Reading a Nanobody Interface on Ribosome-Binding Factor A

A phenylalanine sits in a loop on the surface of this target, its greasy ring available for a binder to cover. The target is ribosome-binding factor A from a Clostridiales bacterium, a protein that helps the small ribosomal subunit mature. The binder is a nanobody of 115 residues. Both chains are numbered sequentially from their first residue, so the binder's numbers do not follow an antibody scheme.

Target sequence: MSERILRVNSEIQKAISYIIANEIKNPLIKGLITVTKVDTTADLDQCKVYLSIFEEDTKDEVFNQIKHSAGFIRRELARAVDLRKVPFLTFYLDESFAYGSKIDETINKINEDRNN
Starting nanobody: QVQLQESGGGLVQAGGSLRLSCAVSGISFSDTHFYWYRQAPGKQRELVAIIQLGDVTQYADSAKGRFTISRDNTKNTVYLQMDNLKPEDTAVYYCNARYDYSSYWGQGTQVTVSS

This is the structural model for those sequences.
Amino acid sequence: MSERILRVNSEIQKAISYIIANEIKNPLIKGLITVTKVDTTADLDQCKVYLSIFEEDTKDEVFNQIKHSAGFIRRELARAVDLRKVPFLTFYLDESFAYGSKIDETINKINEDRNN
Amino acid sequence: QVQLQESGGGLVQAGGSLRLSCAVSGISFSDTHFYWYRQAPGKQRELVAIIQLGDVTQYADSAKGRFTISRDNTKNTVYLQMDNLKPEDTAVYYCNARYDYSSYWGQGTQVTVSS
Repeated sequence: MSERILRVNSEIQKAISYIIANEIKNPLIKGLITVTKVDTTADLDQCKVYLSIFEEDTKDEVFNQIKHSAGFIRRELARAVDLRKVPFLTFYLDESFAYGSKIDETINKINEDRNN
Repeated sequence: QVQLQESGGGLVQAGGSLRLSCAVSGISFSDTHFYWYRQAPGKQRELVAIIQLGDVTQYADSAKGRFTISRDNTKNTVYLQMDNLKPEDTAVYYCNARYDYSSYWGQGTQVTVSS
């Protein structure tokens, strides 16, 4: 991955994180949401946005509402970054944190048993 | 080797303040998301605060308006400023780093808030 695309990904990730946390007014988009990774094509046409949503009971509804807000997010991204071309956004759930959390809980339990 | 080491906990009276620190080594600090969790006795560990790339912060409802997460890239340290502390804030506080599909935890620092 080129240094240019690494810089573009970093700027997009920061901007989308800010937009989701502070600028979306949809009340169904609430709770603790992180942008864990973005992946932008070299021609700046497409950007994959990976999200971690901590509240499991509302995760799917929040994710669907974020996808429904893609046009708003892209419009705000265009105002926030200084890019020649603003990519179209596709959102994905990053479930690696959910998997990592289950593993972390298992490891902590094993360590507690061993310390006894 | 990735290490996270919390400090700054202690005993404080209700209404008081504490600042927790988390010293981080062994990973690219500027490319890492940081989290503060807490665990009260007999309860599940709960997320308190998040700091993402670009210093984008988020807080659990129980922490909003009282706690501030921050970081200092020159010291590779994450902070949690806790103001207007309440007895229900009593817990072990853990620093958590998530980087490259891995999750790293510190050993925790005890915060006790007396009435």

All the structures and binding outcomes described here are computational predictions, not measurements. Each outcome rests on a score computed from a modelled interface, and whether any of these designs really binds is unknown. Each variant was compared with the parent, meaning the best design up to that point, and replaced it only if it scored higher.

The exposed phenylalanine is F54. In the starting model, the binder's Y35, L47, I50 and R98 all packed against it, and L47 and I50 also covered the target's L32. Beside this greasy patch ran a strand, I33 to K37, where the binder's Q52 and Q58 hydrogen-bonded to the target's backbone. On one flank lay helical residues Q13, K14, S17, Y18 and A21, touched by the binder's V56 and Q58. On the other lay D94, S96 and F97, facing the binder's third loop (CDR3).

The first variant carried L53Y and G54D, neighbours in the binder's second loop (CDR2). It was far inferior by the score, and the parent stayed. L53 and G54 had made only light contact with the target's helix, at Q13 and K14. The model gave no dependable placement for the new pair, so their contacts cannot be read. Two bulkier side chains may have been hard to fit there, but the pair cannot be separated.

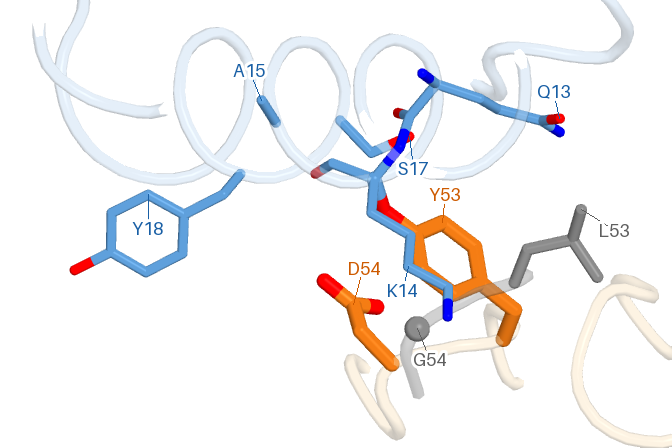
L53Y and G54D, with the old side chains in gray, the new ones in orange and the target's Q13, K14, A15, S17 and Y18 in blue. Dashes in these pictures mark polar contacts in a single prediction; the description keeps to bonds found in a majority of the models.

Next came Y35R, in the binder's first loop (CDR1). By the score this variant was far inferior to the parent, which was kept. Y35 had laid its ring against the target's F54, and the arginine found no trustworthy position. A likely reason is that a charged, flexible side chain is a poor substitute for an aromatic ring beside a phenylalanine.

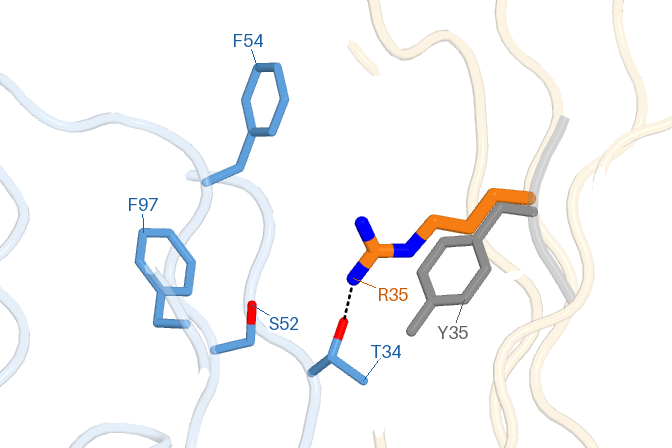
Y35R, with the target's T34, S52, F54 and F97.

V56F enlarged a small CDR2 side chain that had packed on the target's S17 and Y18. The variant proved far inferior by the score, so V56 remained. The phenylalanine was not placed with any confidence. Since it is nonpolar like valine but much larger, size is the natural suspect.

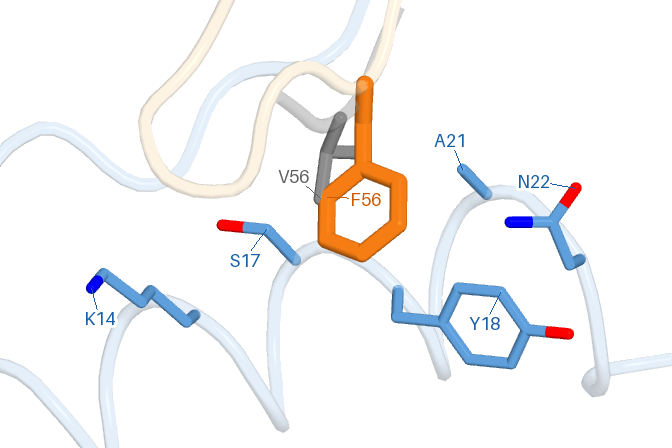
V56F, with the target's K14, S17, Y18, A21 and N22.

The substitution R98Y, in CDR3, gave a variant superior to the parent by the score, and it became the new parent. R98 had packed on the target's F54 and F97 and hydrogen-bonded to S101. Y98 instead packed on T36, D94 and F97 and hydrogen-bonded to D94. The whole pose shifted: the binder's Y35 moved from F54 to F97 and hydrogen-bonded to T34, I50 lost its packing on F54, W105 lost its packing on D104, and R45 formed a salt bridge with D104. Tyrosine probably suited this spot because it pairs an aromatic face with a polar hydroxyl.

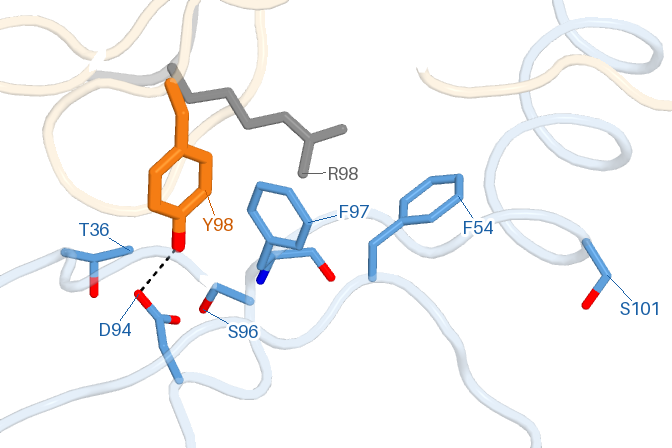
R98Y, with the target's T36, F54, D94, S96, F97 and S101.

V56N returned to position 56 with a side chain close to valine in size but polar. It was far inferior by the score and was dropped. Where V56 had packed on the target's S17 and Y18, N56 only grazed S17. The binder's Y35 lost its hydrogen bond to T34 and Q58 its packing on A21, while L53 gained packing on K14. Asparagine's polarity probably made it a weak replacement for a greasy contact.

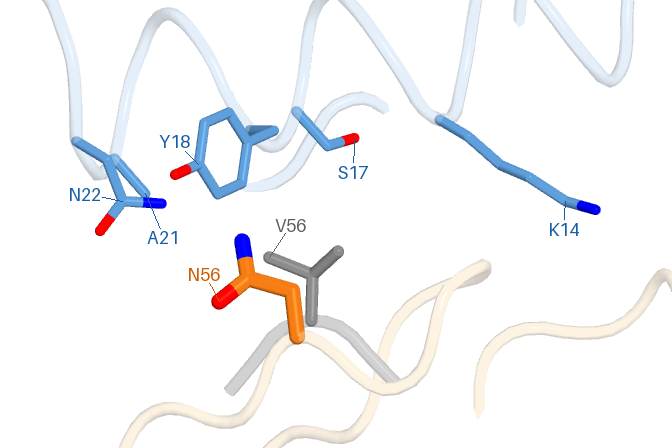
V56N, with the target's K14, S17, Y18, A21 and N22.

L53Y and Y98E were then tried together. The score put this variant far below the parent, a plainly inferior result, and neither substitution was kept. Y98 had packed on the target's T36, D94 and F97 and hydrogen-bonded to D94; L53 had only brushed Q13 and K14. Neither new side chain was placed reliably. Glutamate would bring a negative charge towards the acidic D94, a plausible source of repulsion, though L53Y may share the blame.

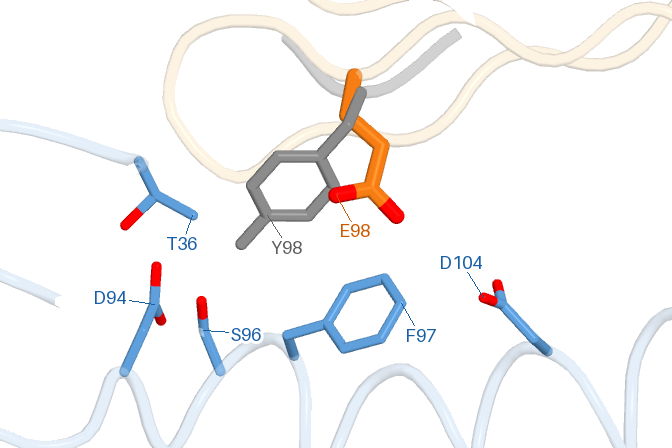
Y98E, with the target's T36, D94, S96, F97 and D104.

Another pair followed, Q52F in CDR2 and Y98H in CDR3. It too was far inferior by the score, leaving the parent in place. Q52 had hydrogen-bonded to the target's S17 and to the backbone of V35 while packing on T34, and Y98 had its contacts with T36, D94 and F97. No firm position emerged for either replacement. Phenylalanine cannot form side-chain hydrogen bonds like those of Q52, which may explain part of the loss; the share due to histidine is unknown.

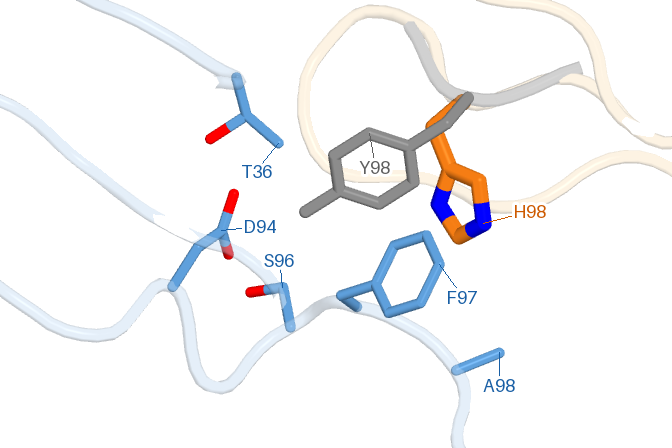
Y98H, laid onto the earlier design's pose, with the target's T36, D94, S96, F97 and A98.

Q58L in CDR2 and Y99R in CDR3 made up the next variant. It was superior by the score, and both substitutions were carried forward. Q58 had packed on the target's A21 and hydrogen-bonded to the backbone of I33. L58 gave up that bond but packed on both A21 and L32, a fair exchange if a nonpolar side chain suits these nonpolar neighbours. Position 99 had no steady target contact before or after, and the binder's Y35 lost its hydrogen bond to T34. The contacts point to L58, but the two substitutions were never tested apart.

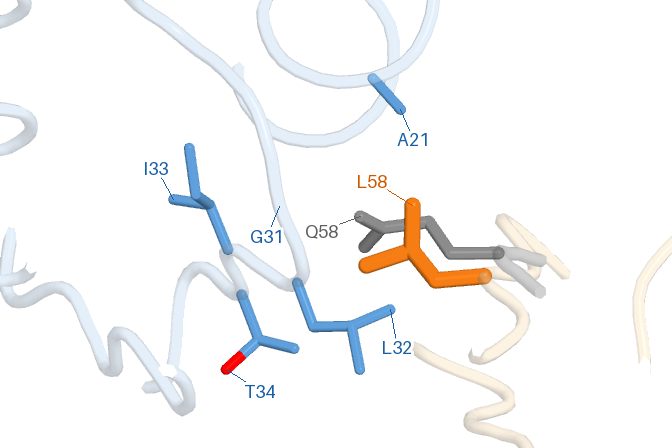
Q58L, with the target's A21, G31, L32, I33 and T34.

N96D, at the start of CDR3, swapped a neutral side chain for a negatively charged one of similar size. The result was inferior by the score, though not drastically, and N96 was retained. N96 had lightly touched the target's F97; D96 made no steady contact, and the binder's L58 lost its packing on A21. A charge may be less welcome than a neutral group beside F97, but such small changes explain the drop only loosely.

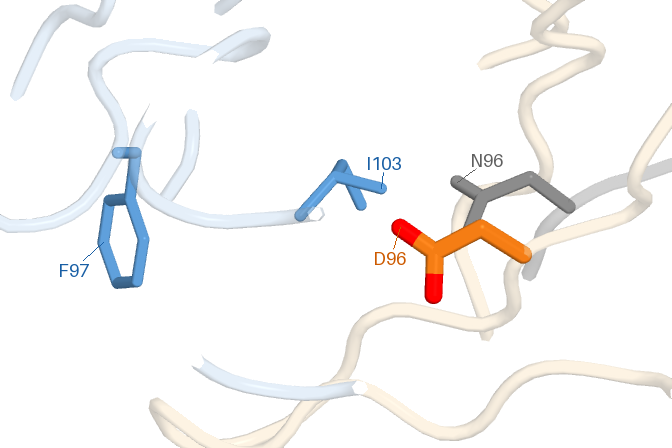
N96D, with the target's F97 and I103.

G54D appeared again, this time with Y101I in CDR3. This variant was far inferior by the score and the parent stood. G54 had only skimmed the target's K14, while Y101 had packed on D94 and S96. Neither new residue settled into a believable position. Isoleucine lacks tyrosine's ring and hydroxyl, which may have mattered beside these polar residues, but the effect of G54D cannot be subtracted.

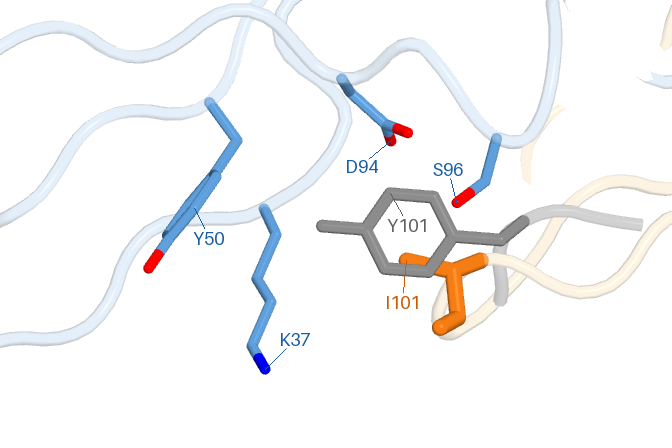
Y101I, with the target's K37, Y50, D94 and S96.

Y59F removed a single hydroxyl from CDR2. By the score the variant was neither superior nor inferior, and the parent was not replaced. Both Y59 and F59 made only slight contact with the target's L32, although the binder's L58 lost its packing on A21. The hydroxyl apparently contributed little to the predicted binding.

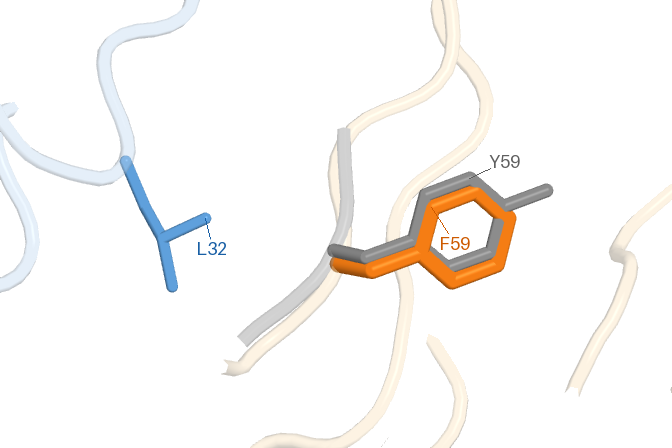
Y59F, with the target's L32.

Y35W and L58I were tested as a pair. The variant was far inferior by the score, and Y35 and L58 stayed. The tryptophan kept Y35's packing on the target's F97 and added T34, while I58 held L32 but let go of A21. The binder's L53 gained K14, yet Y101 lost both D94 and S96. The larger tryptophan may have disturbed its surroundings, but the pairing hides which substitution did the harm.

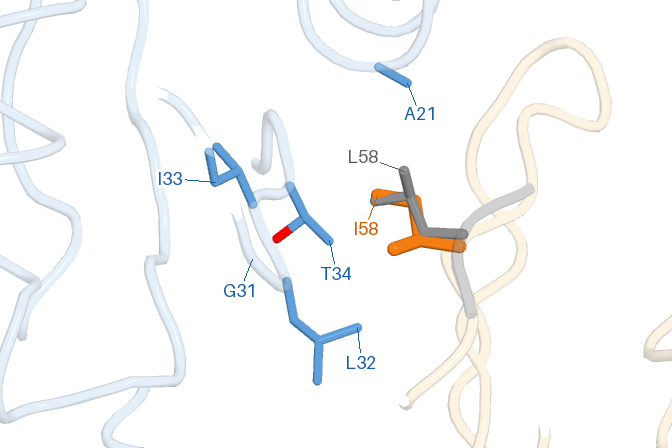
L58I, with the target's A21, G31, L32, I33 and T34.

V56Y placed a large ring with a hydroxyl at position 56. It was again far inferior by the score, and V56 survived. This case is instructive because Y56 kept V56's packing on the target's S17 and Y18 and added K14. Elsewhere, though, the binder's Q52 lost its hydrogen bond to S17 and L58 its packing on A21. As with V56F, the likely problem was bulk, here perhaps paid for by neighbouring contacts.

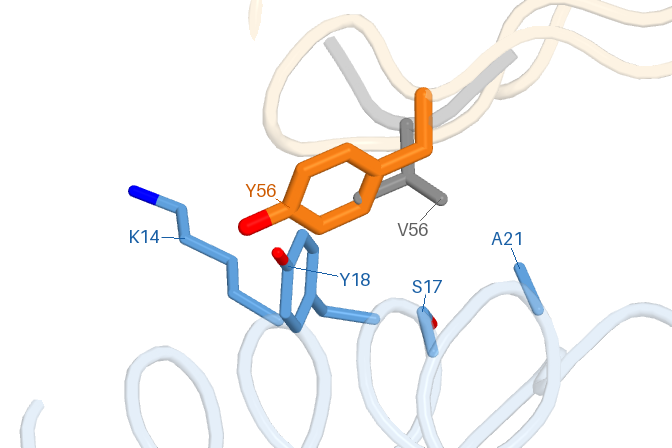
V56Y, with the target's K14, S17, Y18 and A21.

I50V in CDR2 came together with Y98I in CDR3. Far inferior by the score, the variant was set aside. I50 had packed on the target's T34, and Y98 had packed on T36 and F97 while hydrogen-bonding to D94. The model was unsure of both replacements. Isoleucine cannot form a side-chain hydrogen bond with D94, a reasonable partial explanation, while the cost of trimming I50 remains unisolated.

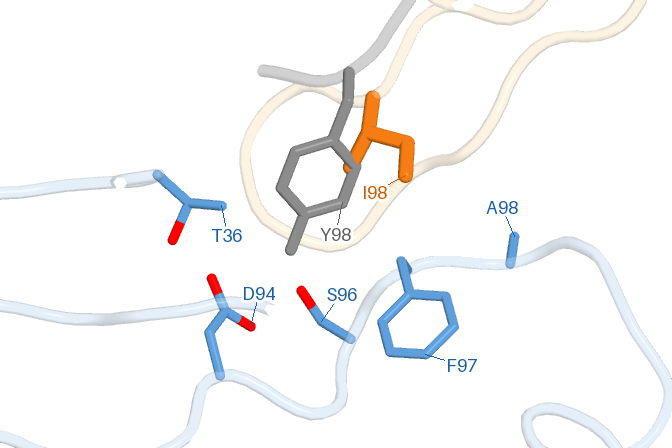
Y98I, with the target's T36, D94, S96, F97 and A98.

H33Q, in CDR1, produced a variant superior by the score, and it became the parent. H33 had made only faint contact with the target's Q13, V35 and T36. Q33 hydrogen-bonded to Q13 and to the backbone of V35. The binder's L53 also gained packing on Q13, while L58 lost its packing on A21. Glutamine's polar amide probably matched this polar stretch better than histidine's ring had.

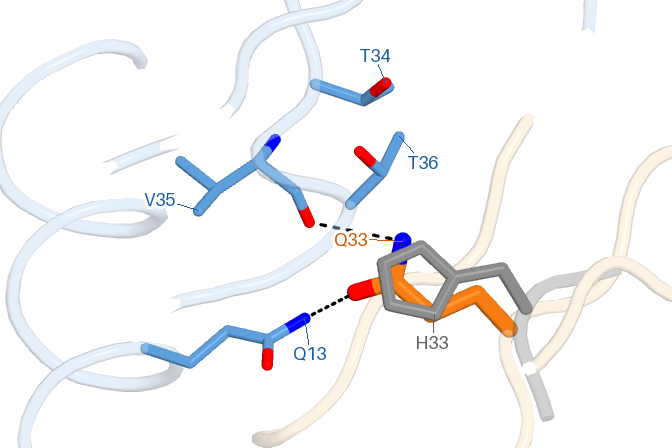
H33Q, with the target's Q13, T34, V35 and T36.

Y101R put a positive charge into CDR3. The score found it neither superior nor inferior, so Y101 was kept. Y101 had packed on the target's K37, D94 and S96. R101 still packed on S96 and gained a hydrogen bond to it, but sat close to K37, which carries the same charge. The new bond and the repulsion may roughly have cancelled.

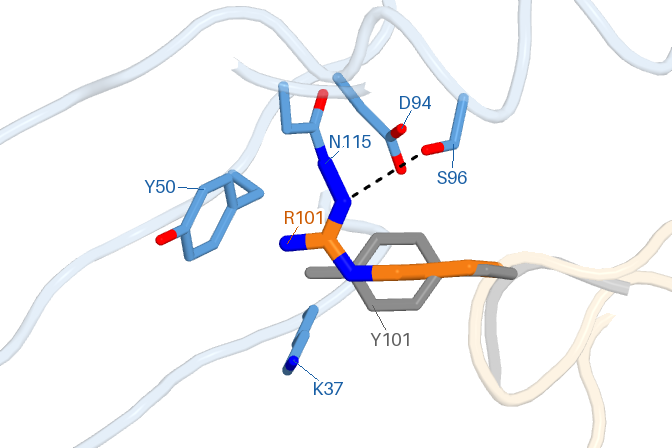
Y101R, with the target's K37, Y50, D94, S96 and N115.

L53M and Y98N were combined in one variant. It was inferior by the score, and the parent held. M53 kept L53's packing on the target's Q13 and added S10, but N98 only grazed S96 and F97, where Y98 had packed on T36, D94 and F97 and hydrogen-bonded to D94. The pose shifted as well. Losing the aromatic ring is the likelier cause, though the pairing leaves some doubt.

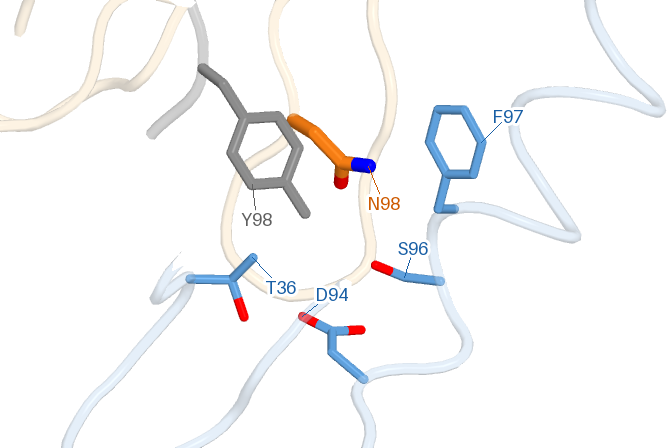
Y98N, with the target's T36, D94, S96 and F97.

The overall best was therefore the parent carrying H33Q, Q58L, R98Y and Y99R, far superior to the starting design by the score.

Final nanobody: QVQLQESGGGLVQAGGSLRLSCAVSGISFSDTQFYWYRQAPGKQRELVAIIQLGDVTLYADSAKGRFTISRDNTKNTVYLQMDNLKPEDTAVYYCNAYRDYSSYWGQGTQVTVSS

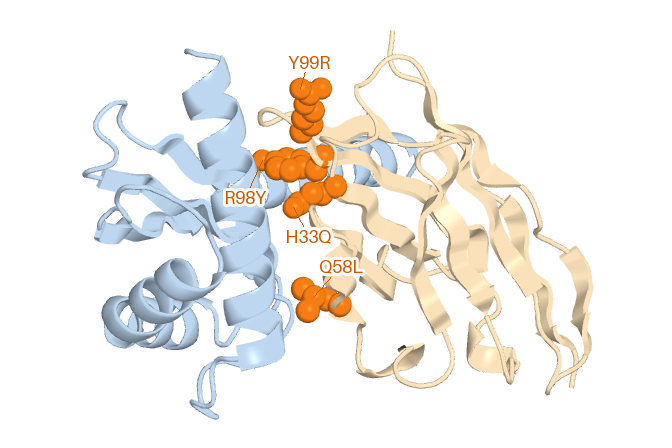
The whole final complex, with the target in pale blue, the binder in pale orange and the side chains that differ from the start as orange spheres.

What does this target want from a binder? At its centre, the predictions favor a greasy cover for L32 and F54, supplied in the final model by the binder's L47 and I50, with Y35 also on F54. Position 35 should stay tyrosine: arginine alone was heavily penalized, and tryptophan failed in a pair. I50 is best kept, though its trimming was never tested alone.

Against the helix, position 56 wants something small and nonpolar. Valine outscored phenylalanine, tyrosine and asparagine, each tested singly, so both bulk and polarity are best avoided. Along the strand, polar side chains that reach the backbone of V35 are favored: Q33 clearly, and Q52 with less certainty. Leucine at 58 came in with a gain shared with Y99R, and its packing is not among the final model's main contacts, so that lesson is tentative.

Facing D94 and F97, position 98 favors tyrosine, which beat arginine on its own. Glutamate, histidine, isoleucine and asparagine all lost there, but always with a partner. Position 101 accepted tyrosine or arginine about equally, N96 was preferred to aspartate, and Y59 could lose its hydroxyl at no clear cost. L53Y and G54D are poor bets, having appeared only in losing pairs. The broader lesson is that added contacts do not guarantee a better prediction: a side chain should also leave its neighbours' contacts intact.